# Fitting a minibinder to a strand and a helix of a UspA domain

The starting design is a 64-residue minibinder that lays its first strand along a strand of the target and rests its helix against a target helix. That target is a UspA domain-containing protein from Desulfovibrionaceae.

Target sequence: MRHVLLATTGSDDCRRAEEFAVSYCAREAMPLRIIHAVDSSLEHYGQVDTLATEGDRHRFIGHARHQESHDATERLQRVMAHARALNVDYELYIEWDAPLYCIVKQARRDGSELLVIGGKRKRFNPFSLSRSLMRKAPCAVKQIHE

Starting design: MKKFIFVRGPRKKDYLILRARVSDDDGDGDDVEVVITIKDADINNDEISKLEKILFDLLEKYIQ

Co-folded model of the target and the binder:
Amino acid sequence: MRHVLLATTGSDDCRRAEEFAVSYCAREAMPLRIIHAVDSSLEHYGQVDTLATEGDRHRFIGHARHQESHDATERLQRVMAHARALNVDYELYIEWDAPLYCIVKQARRDGSELLVIGGKRKRFNPFSLSRSLMRKAPCAVKQIHE
Amino acid sequence: MKKFIFVRGPRKKDYLILRARVSDDDGDGDDVEVVITIKDADINNDEISKLEKILFDLLEKYIQ
């Protein structure tokens, strides 16, 4: 079945992209798939190497991943509530891996019709997630800036 | 790595199905799945949102 894939963090930077994706699905009678990738690598957490032991580092990362995931599900309620209000069928995917990898794999595996992404314009980051997605995604990409 | 999948099916006149699952991305890990079939058309969107949060909280410990 044709569907729209929305990559979002649920943050305010993604609000317009979320609104666009839900409204598009309602208009086109298409289901929405929502993906949120939680990057749990040690590089993402920056200050982990100041911890005293390896056990302390793993426990810290575990707590941070769970807290961020819990906070993200609260933020993602907004887009899911909007989909419910417009009677758009949806699926939510939360994955714990690199965002570029997760999003491209999902779009390719499921044959996504359109990938919607948000975010602020980043003029000094040629390796941004959005630029990488535009290059690597197997489908059309629609970026909605705030 | 584990992933959490929440699926909300189309709202029918008489029922709604909510499905939440934690699975291993490689397919060899244990899956934990909860399916809720709601046969009362009176459940509203706020109540559905609370159930979605409860399902995430319930399954969160299996994400480790």

Every structure here, and every gain, loss or lack of change in binding, is estimated by computation rather than measured.

The binder's strand makes backbone hydrogen bonds with the target's Tyr90, Leu92 and Ile94. On the binder's helix, Glu52 forms a salt bridge with target Arg84, and Phe56 leans on target Ser69 and Thr73. Throughout, residues numbered up to 64 are the binder's, and higher numbers are the target's.

## The strand pairing and the helix face

In which direction does the pair F4Y and E60I push predicted binding? Upward, and both mutations are kept. On the helix, Glu60 lay against target His66, whereas Ile60 reaches Ser69 and Trp96, whose ring suits a nonpolar neighbour. The pose also shifts: Tyr4 now rests on target Glu95, and Ile5 takes over Phe4's backbone bond to Ile94 and its contact with Trp96. The trial cannot separate the two mutations' effects.

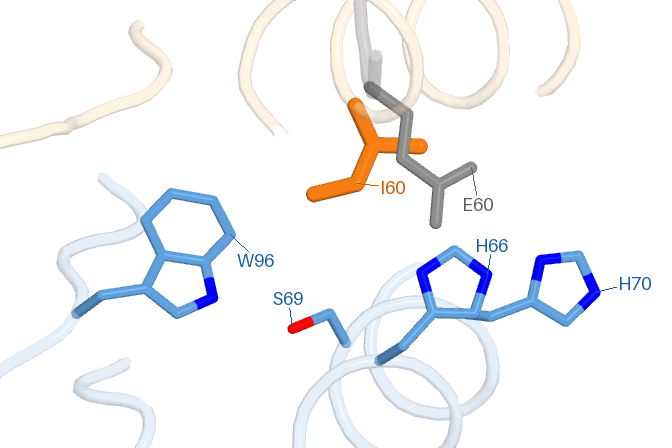
E60I near target His66, Ser69, His70 and Trp96, with the old side chain gray, the new one orange and target residues blue. Here and below, any dashes link polar atoms that lie close in one sampled model; some don't hold up in repeat predictions, and the text doesn't count them.

Suppose I5Y were present. Would this design become a poorer binder? Yes, a far poorer one by prediction. Ile5 bonds to the backbone of target Ile94 and nestles against Trp96, but with tyrosine the binder cannot be placed reliably. The larger ring may not fit between the paired chains.

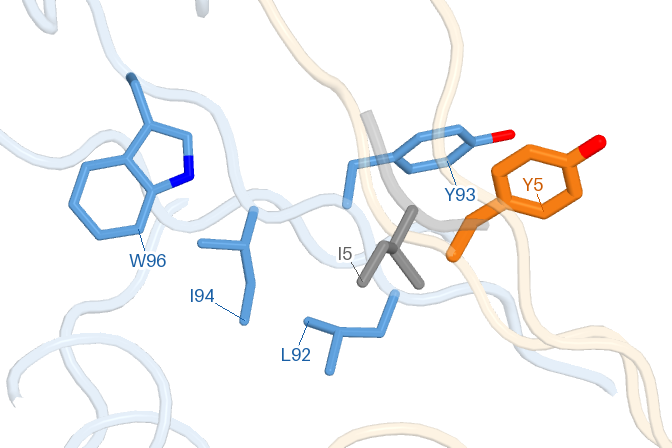
I5Y beside target Leu92, Tyr93, Ile94 and Trp96.

Would the variant with I48W and K53T bind less well than the best design so far? Yes, it is predicted to. Trp48 meets target Arg84 as isoleucine did, but Thr53 only grazes Glu74 and Gln77, where Lys53 lay against Glu74. Losing a long, positive side chain beside an acid is a plausible cost, though tryptophan's bulk may also matter.

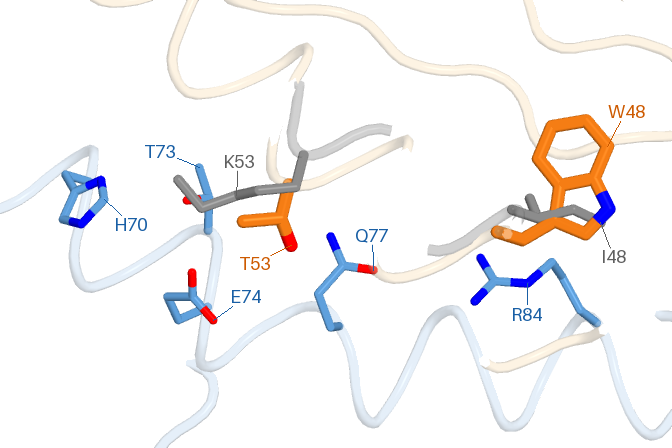
K53T and I48W with target Thr73, Glu74, Gln77 and Arg84.

True or false: the variant with E52A and F56Y binds less tightly than the best design so far. True, and the predicted drop is large. No dependable pose emerges. Alanine cannot reproduce Glu52's salt bridge to target Arg84 or its hydrogen bond to Tyr90, and tyrosine adds a hydroxyl to the ring that lay against Thr73. Either could be responsible.

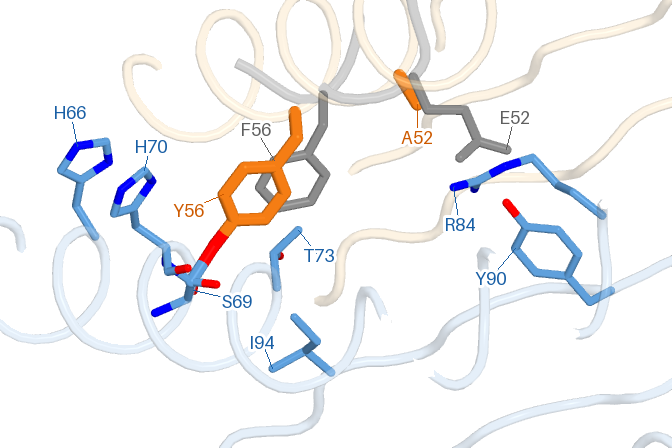
F56Y and E52A with target Ser69, Thr73, Arg84 and Tyr90.

If F56L were made, would you call the result a stronger or weaker binder? Stronger, by prediction, and it is carried forward. Leu56 keeps phenylalanine's contact with target Thr73 and adds Leu92. A smaller, branched side chain seems to fit better where the target's helix meets its strand.

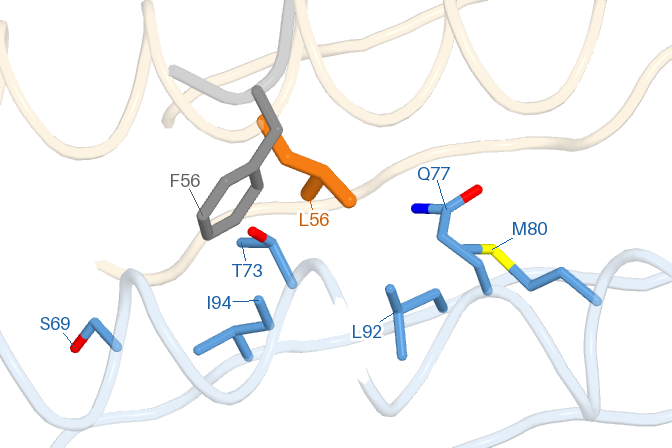
F56L among target Thr73, Gln77, Met80, Leu92 and Ile94.

## The ends of the strand and the Arg84 patch

In which direction do R11Y and I48L push modelled binding? Downward. Arg11 formed salt bridges with target Asp89 and Glu91, while Tyr11 merely brushes Arg84 and Tyr90. Leu48 still lies against Arg84, so the lost charge pairing is the likelier cause.

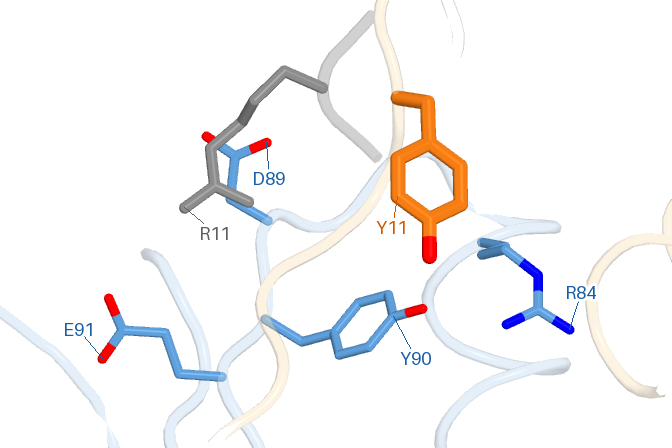
R11Y near target Arg84, Asp89, Tyr90 and Glu91.

Suppose Y4S and I48F were present. Would the design become a poorer binder? No, it is expected to be a better one, and both mutations stay. Ser4 keeps tyrosine's contact with target Glu95 but gives up Tyr93, and Phe48 replaces isoleucine against Arg84, where a ring can favor the positive side chain. Nearby, Lys3 gains a backbone hydrogen bond with target Trp96. Neither mutation can be credited alone.

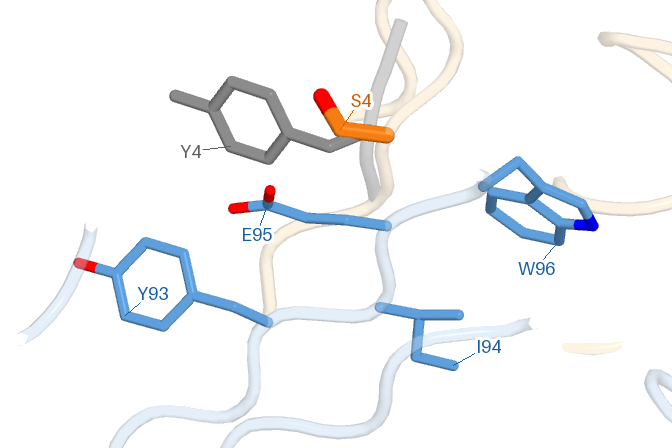
Y4S beside target Tyr93, Ile94, Glu95 and Trp96.

Would the variant with M1S and I36V bind less well than the best design so far? No, about as well in the prediction, and it is not adopted. Neither position, one at the chain's start and one in the third strand, holds a lasting target contact before or after.

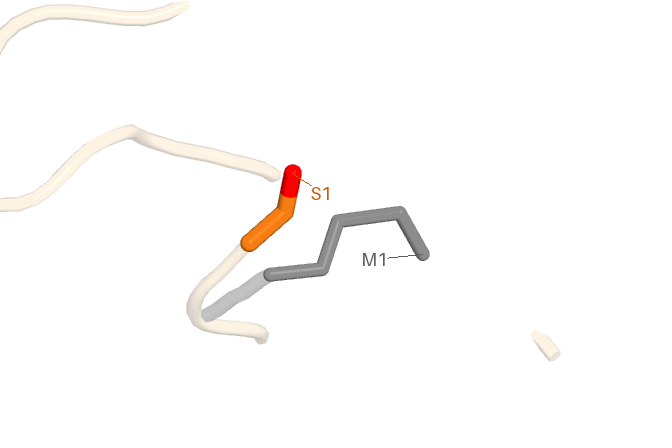
M1S, with no target residue near enough to draw.

True or false: the variant with G9Y and S49T binds less tightly. False; computed binding is roughly equal, so the design stays as it is. Tyr9 retains glycine's backbone bond to target Tyr90 and adds packing against Arg84 and Tyr90, but Pro10 loses those same contacts, perhaps cancelling the gain. On the helix, Thr49 copies serine, touching target Gln77 and hydrogen bonding to Arg84.

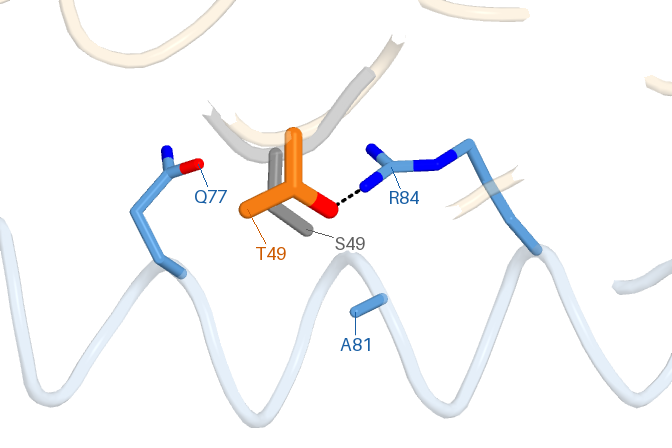
S49T with target Gln77, Ala81 and Arg84.

## The ends of the binder's helix

Would N45Y hurt the binder's grip? Yes, it weakens predicted binding. Asn45 hydrogen bonds to target Arg84 and the backbone of Ala81, whereas Tyr45 hardly reaches Arg84, and Phe48 loses its hold on that arginine too. The site appears to suit a compact polar side chain.

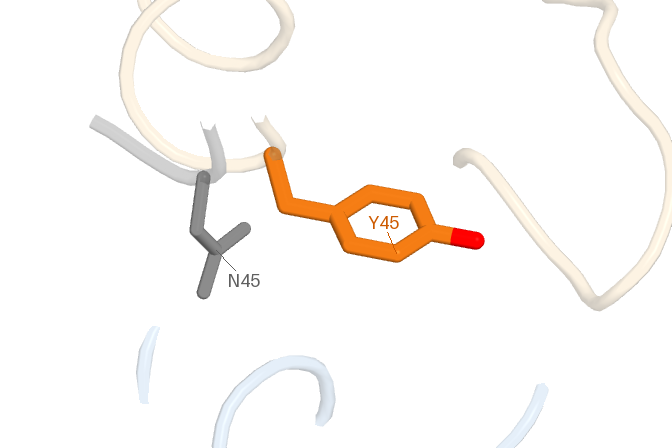
N45Y, with the old binder laid onto the new pose and no target residue near enough to draw.

If Q64L were made, would the result be a stronger or weaker binder? Weaker, as modelled. This last residue, just past the helix, moves from target His66 to Trp96, while Ile60 and Ile63 both lose Trp96. Leucine may be competing with its own neighbours for the ring.

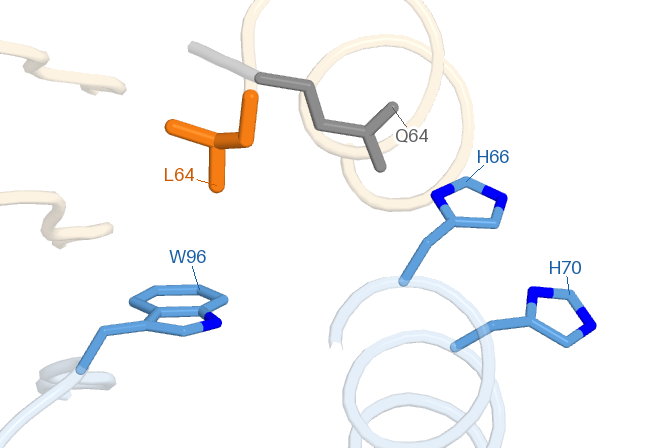
Q64L near target His66, His70 and Trp96.

## Along target Asp89 to Tyr93

In which direction do V7L and F48V push predicted binding? Nowhere; it stays put, and neither is kept. Leu7 preserves the backbone bond to target Leu92 but loses valine's packing there. Val48 still meets Arg84, suggesting that this position does not require a ring.

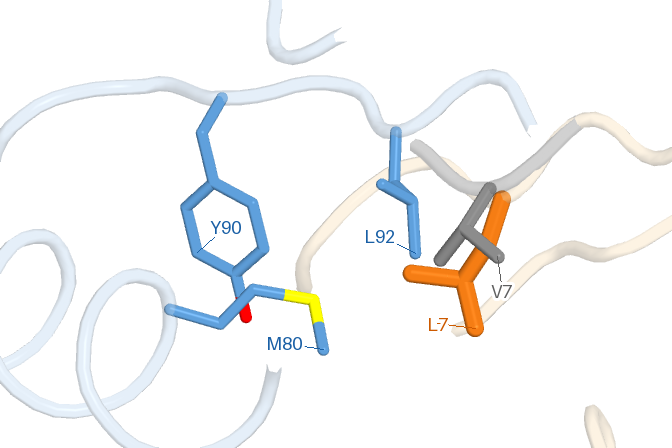
V7L with target Met80, Tyr90 and Leu92.

Suppose R8K were present. Would the design become a poorer binder? Yes, a much poorer one by prediction. Lys8 keeps both arginine's packing and its salt bridge with target Glu91, so the local contacts do not explain the drop. Farther along the strand, Lys3 loses target Trp96 and Val7 its packing against Leu92, but similar losses accompany an unchanged result in the previous trial.

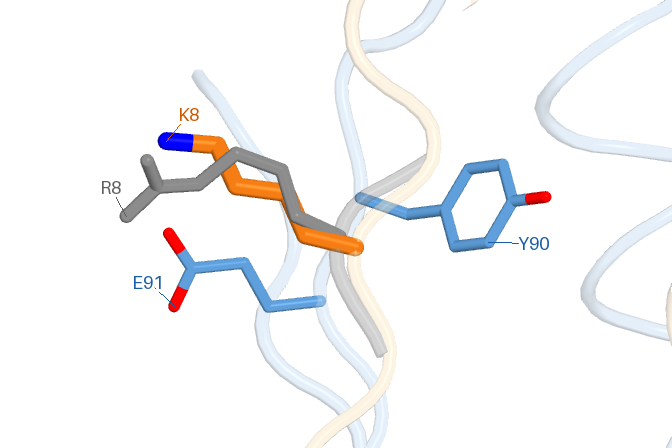
R8K beside target Tyr90 and Glu91.

Would the variant with G9Y and P10K bind less well than the best design so far? No, it is predicted to bind better, and both are carried forward. Tyr9 keeps glycine's backbone bond and covers target Arg84 and Tyr90, formerly proline's partners. Lys10 lies against acidic Asp89, and Arg11 gains hydrogen bonds to Asn87 and Asp89. Since G9Y brings no gain alongside S49T, replacing the rigid proline may be what lets this end settle, alone or together with the tyrosine.

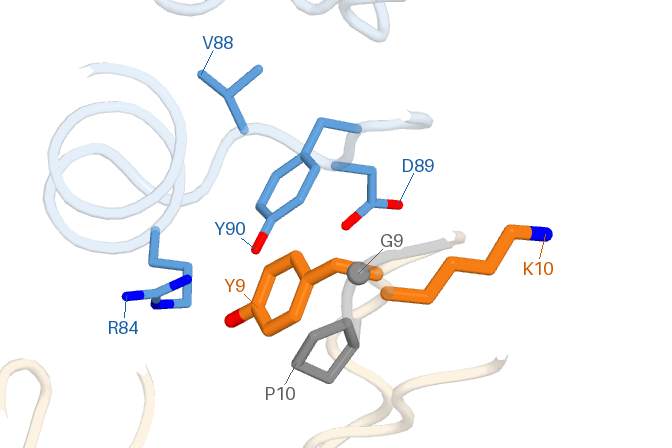
G9Y and P10K with target Arg84, Val88, Asp89 and Tyr90.

True or false: the variant with F6Y and V7L binds less tightly. False; modelled binding is about equal, and the pair is set aside. Tyr6 keeps phenylalanine's contacts with target Glu91 and Tyr93 and adds a hydrogen bond to Glu91, while Leu7 touches Tyr90 as well as Leu92. Arg8, however, loses its salt bridge to Glu91, which may offset these additions.

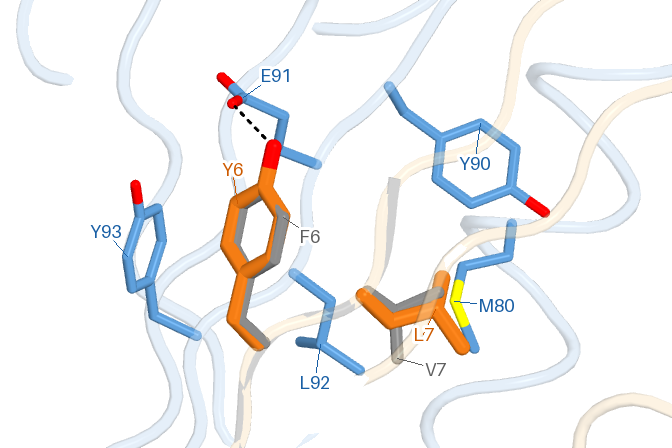
V7L and F6Y along target Tyr90, Glu91, Leu92 and Tyr93.

## Polar contacts around the interface

Would K3T with S49D hurt the binder's grip? Yes, predicted binding weakens. Position 3 only skims target Trp96 either way. Asp49 turns serine's hydrogen bond with Arg84 into a salt bridge, but Asn45 loses hydrogen bonds to Ala81 and Arg84. The new charge pair may cost more in existing contacts than it returns.

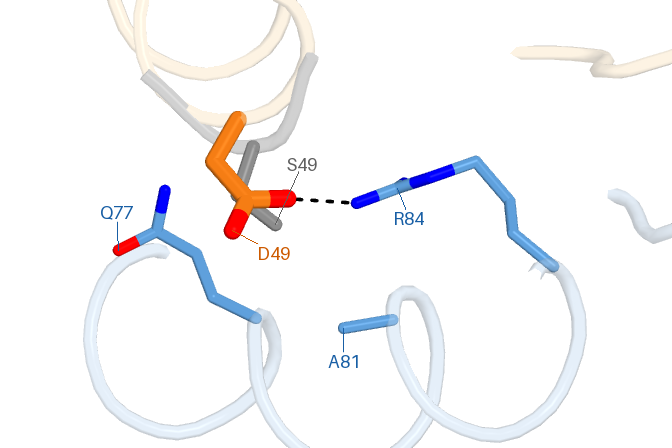
S49D with target Gln77, Ala81 and Arg84.

If K10R and D57G were made, would the binder be stronger or weaker? Neither; it is predicted to be comparable, and is not adopted. Arg10 stays against target Asp89 and adds a salt bridge to Glu91, while Gly57 gives up aspartate's hydrogen bond to Thr73. The effects may cancel, or both may be small.

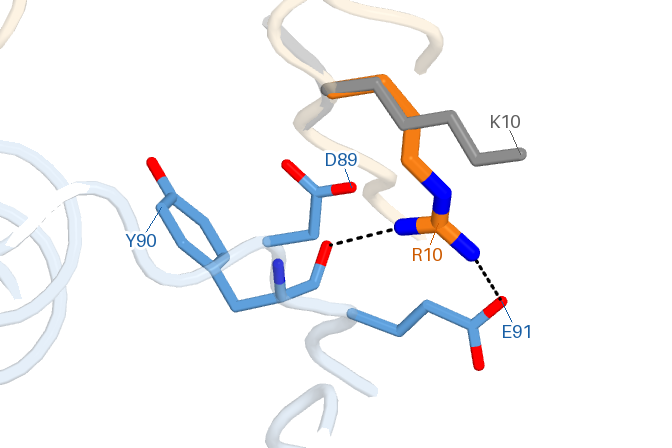
K10R near target Asp89, Tyr90 and Glu91.

In which direction do K2N and K10L push computed binding? It stays about level, and neither is kept. Asn2 forfeits lysine's salt bridge to target Asp97 and scarcely meets Trp96, while Leu10 rests on Asp89 as lysine did. Neither positive charge seems essential.

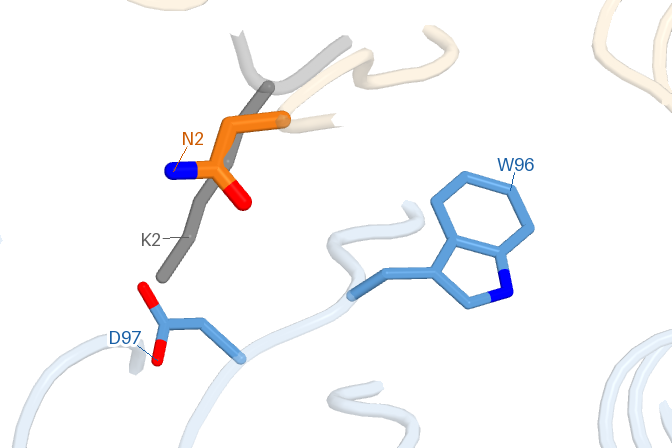
K2N near target Trp96 and Asp97.

## The interface as a whole

The best design overall is the one formed when G9Y and P10K are added. It carries F4S, G9Y, P10K, I48F, F56L and E60I, and is predicted to bind far better than the start, with a confidently modelled interface.

Final design: MKKSIFVRYKRKKDYLILRARVSDDDGDGDDVEVVITIKDADINNDEFSKLEKILLDLLIKYIQ

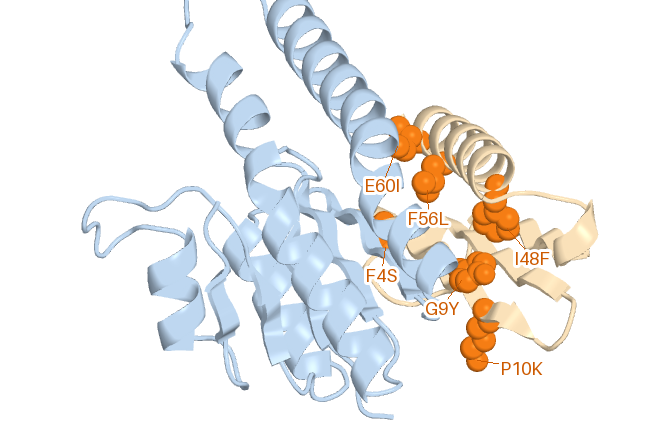
The final complex, with the target pale blue, the binder pale orange and side chains that differ from the start as orange spheres.

The predictions favor a binder strand paired through Ile5, Val7 and Tyr9 with the backbone of target Ile94, Leu92 and Tyr90. They prefer arginine at position 8, facing Glu91, and probably at 11, near Asp89. Tyrosine at 9 does well once proline leaves position 10, where lysine, arginine and leucine all appear acceptable.

On the helix, they favor branched nonpolar side chains: Leu56 against target Thr73 and Leu92, and Ile60 and Ile63 against Trp96. Target Arg84 is best left surrounded by Asn45, Glu52, a small hydroxyl-bearing residue at 49 and a nonpolar one such as phenylalanine at 48.

They disfavor tyrosine at 5 or 45, lysine at 8 and leucine at 64. With less certainty, because these mutations come in pairs, they also argue against an acid at 49 and against removing Glu52 or Lys53.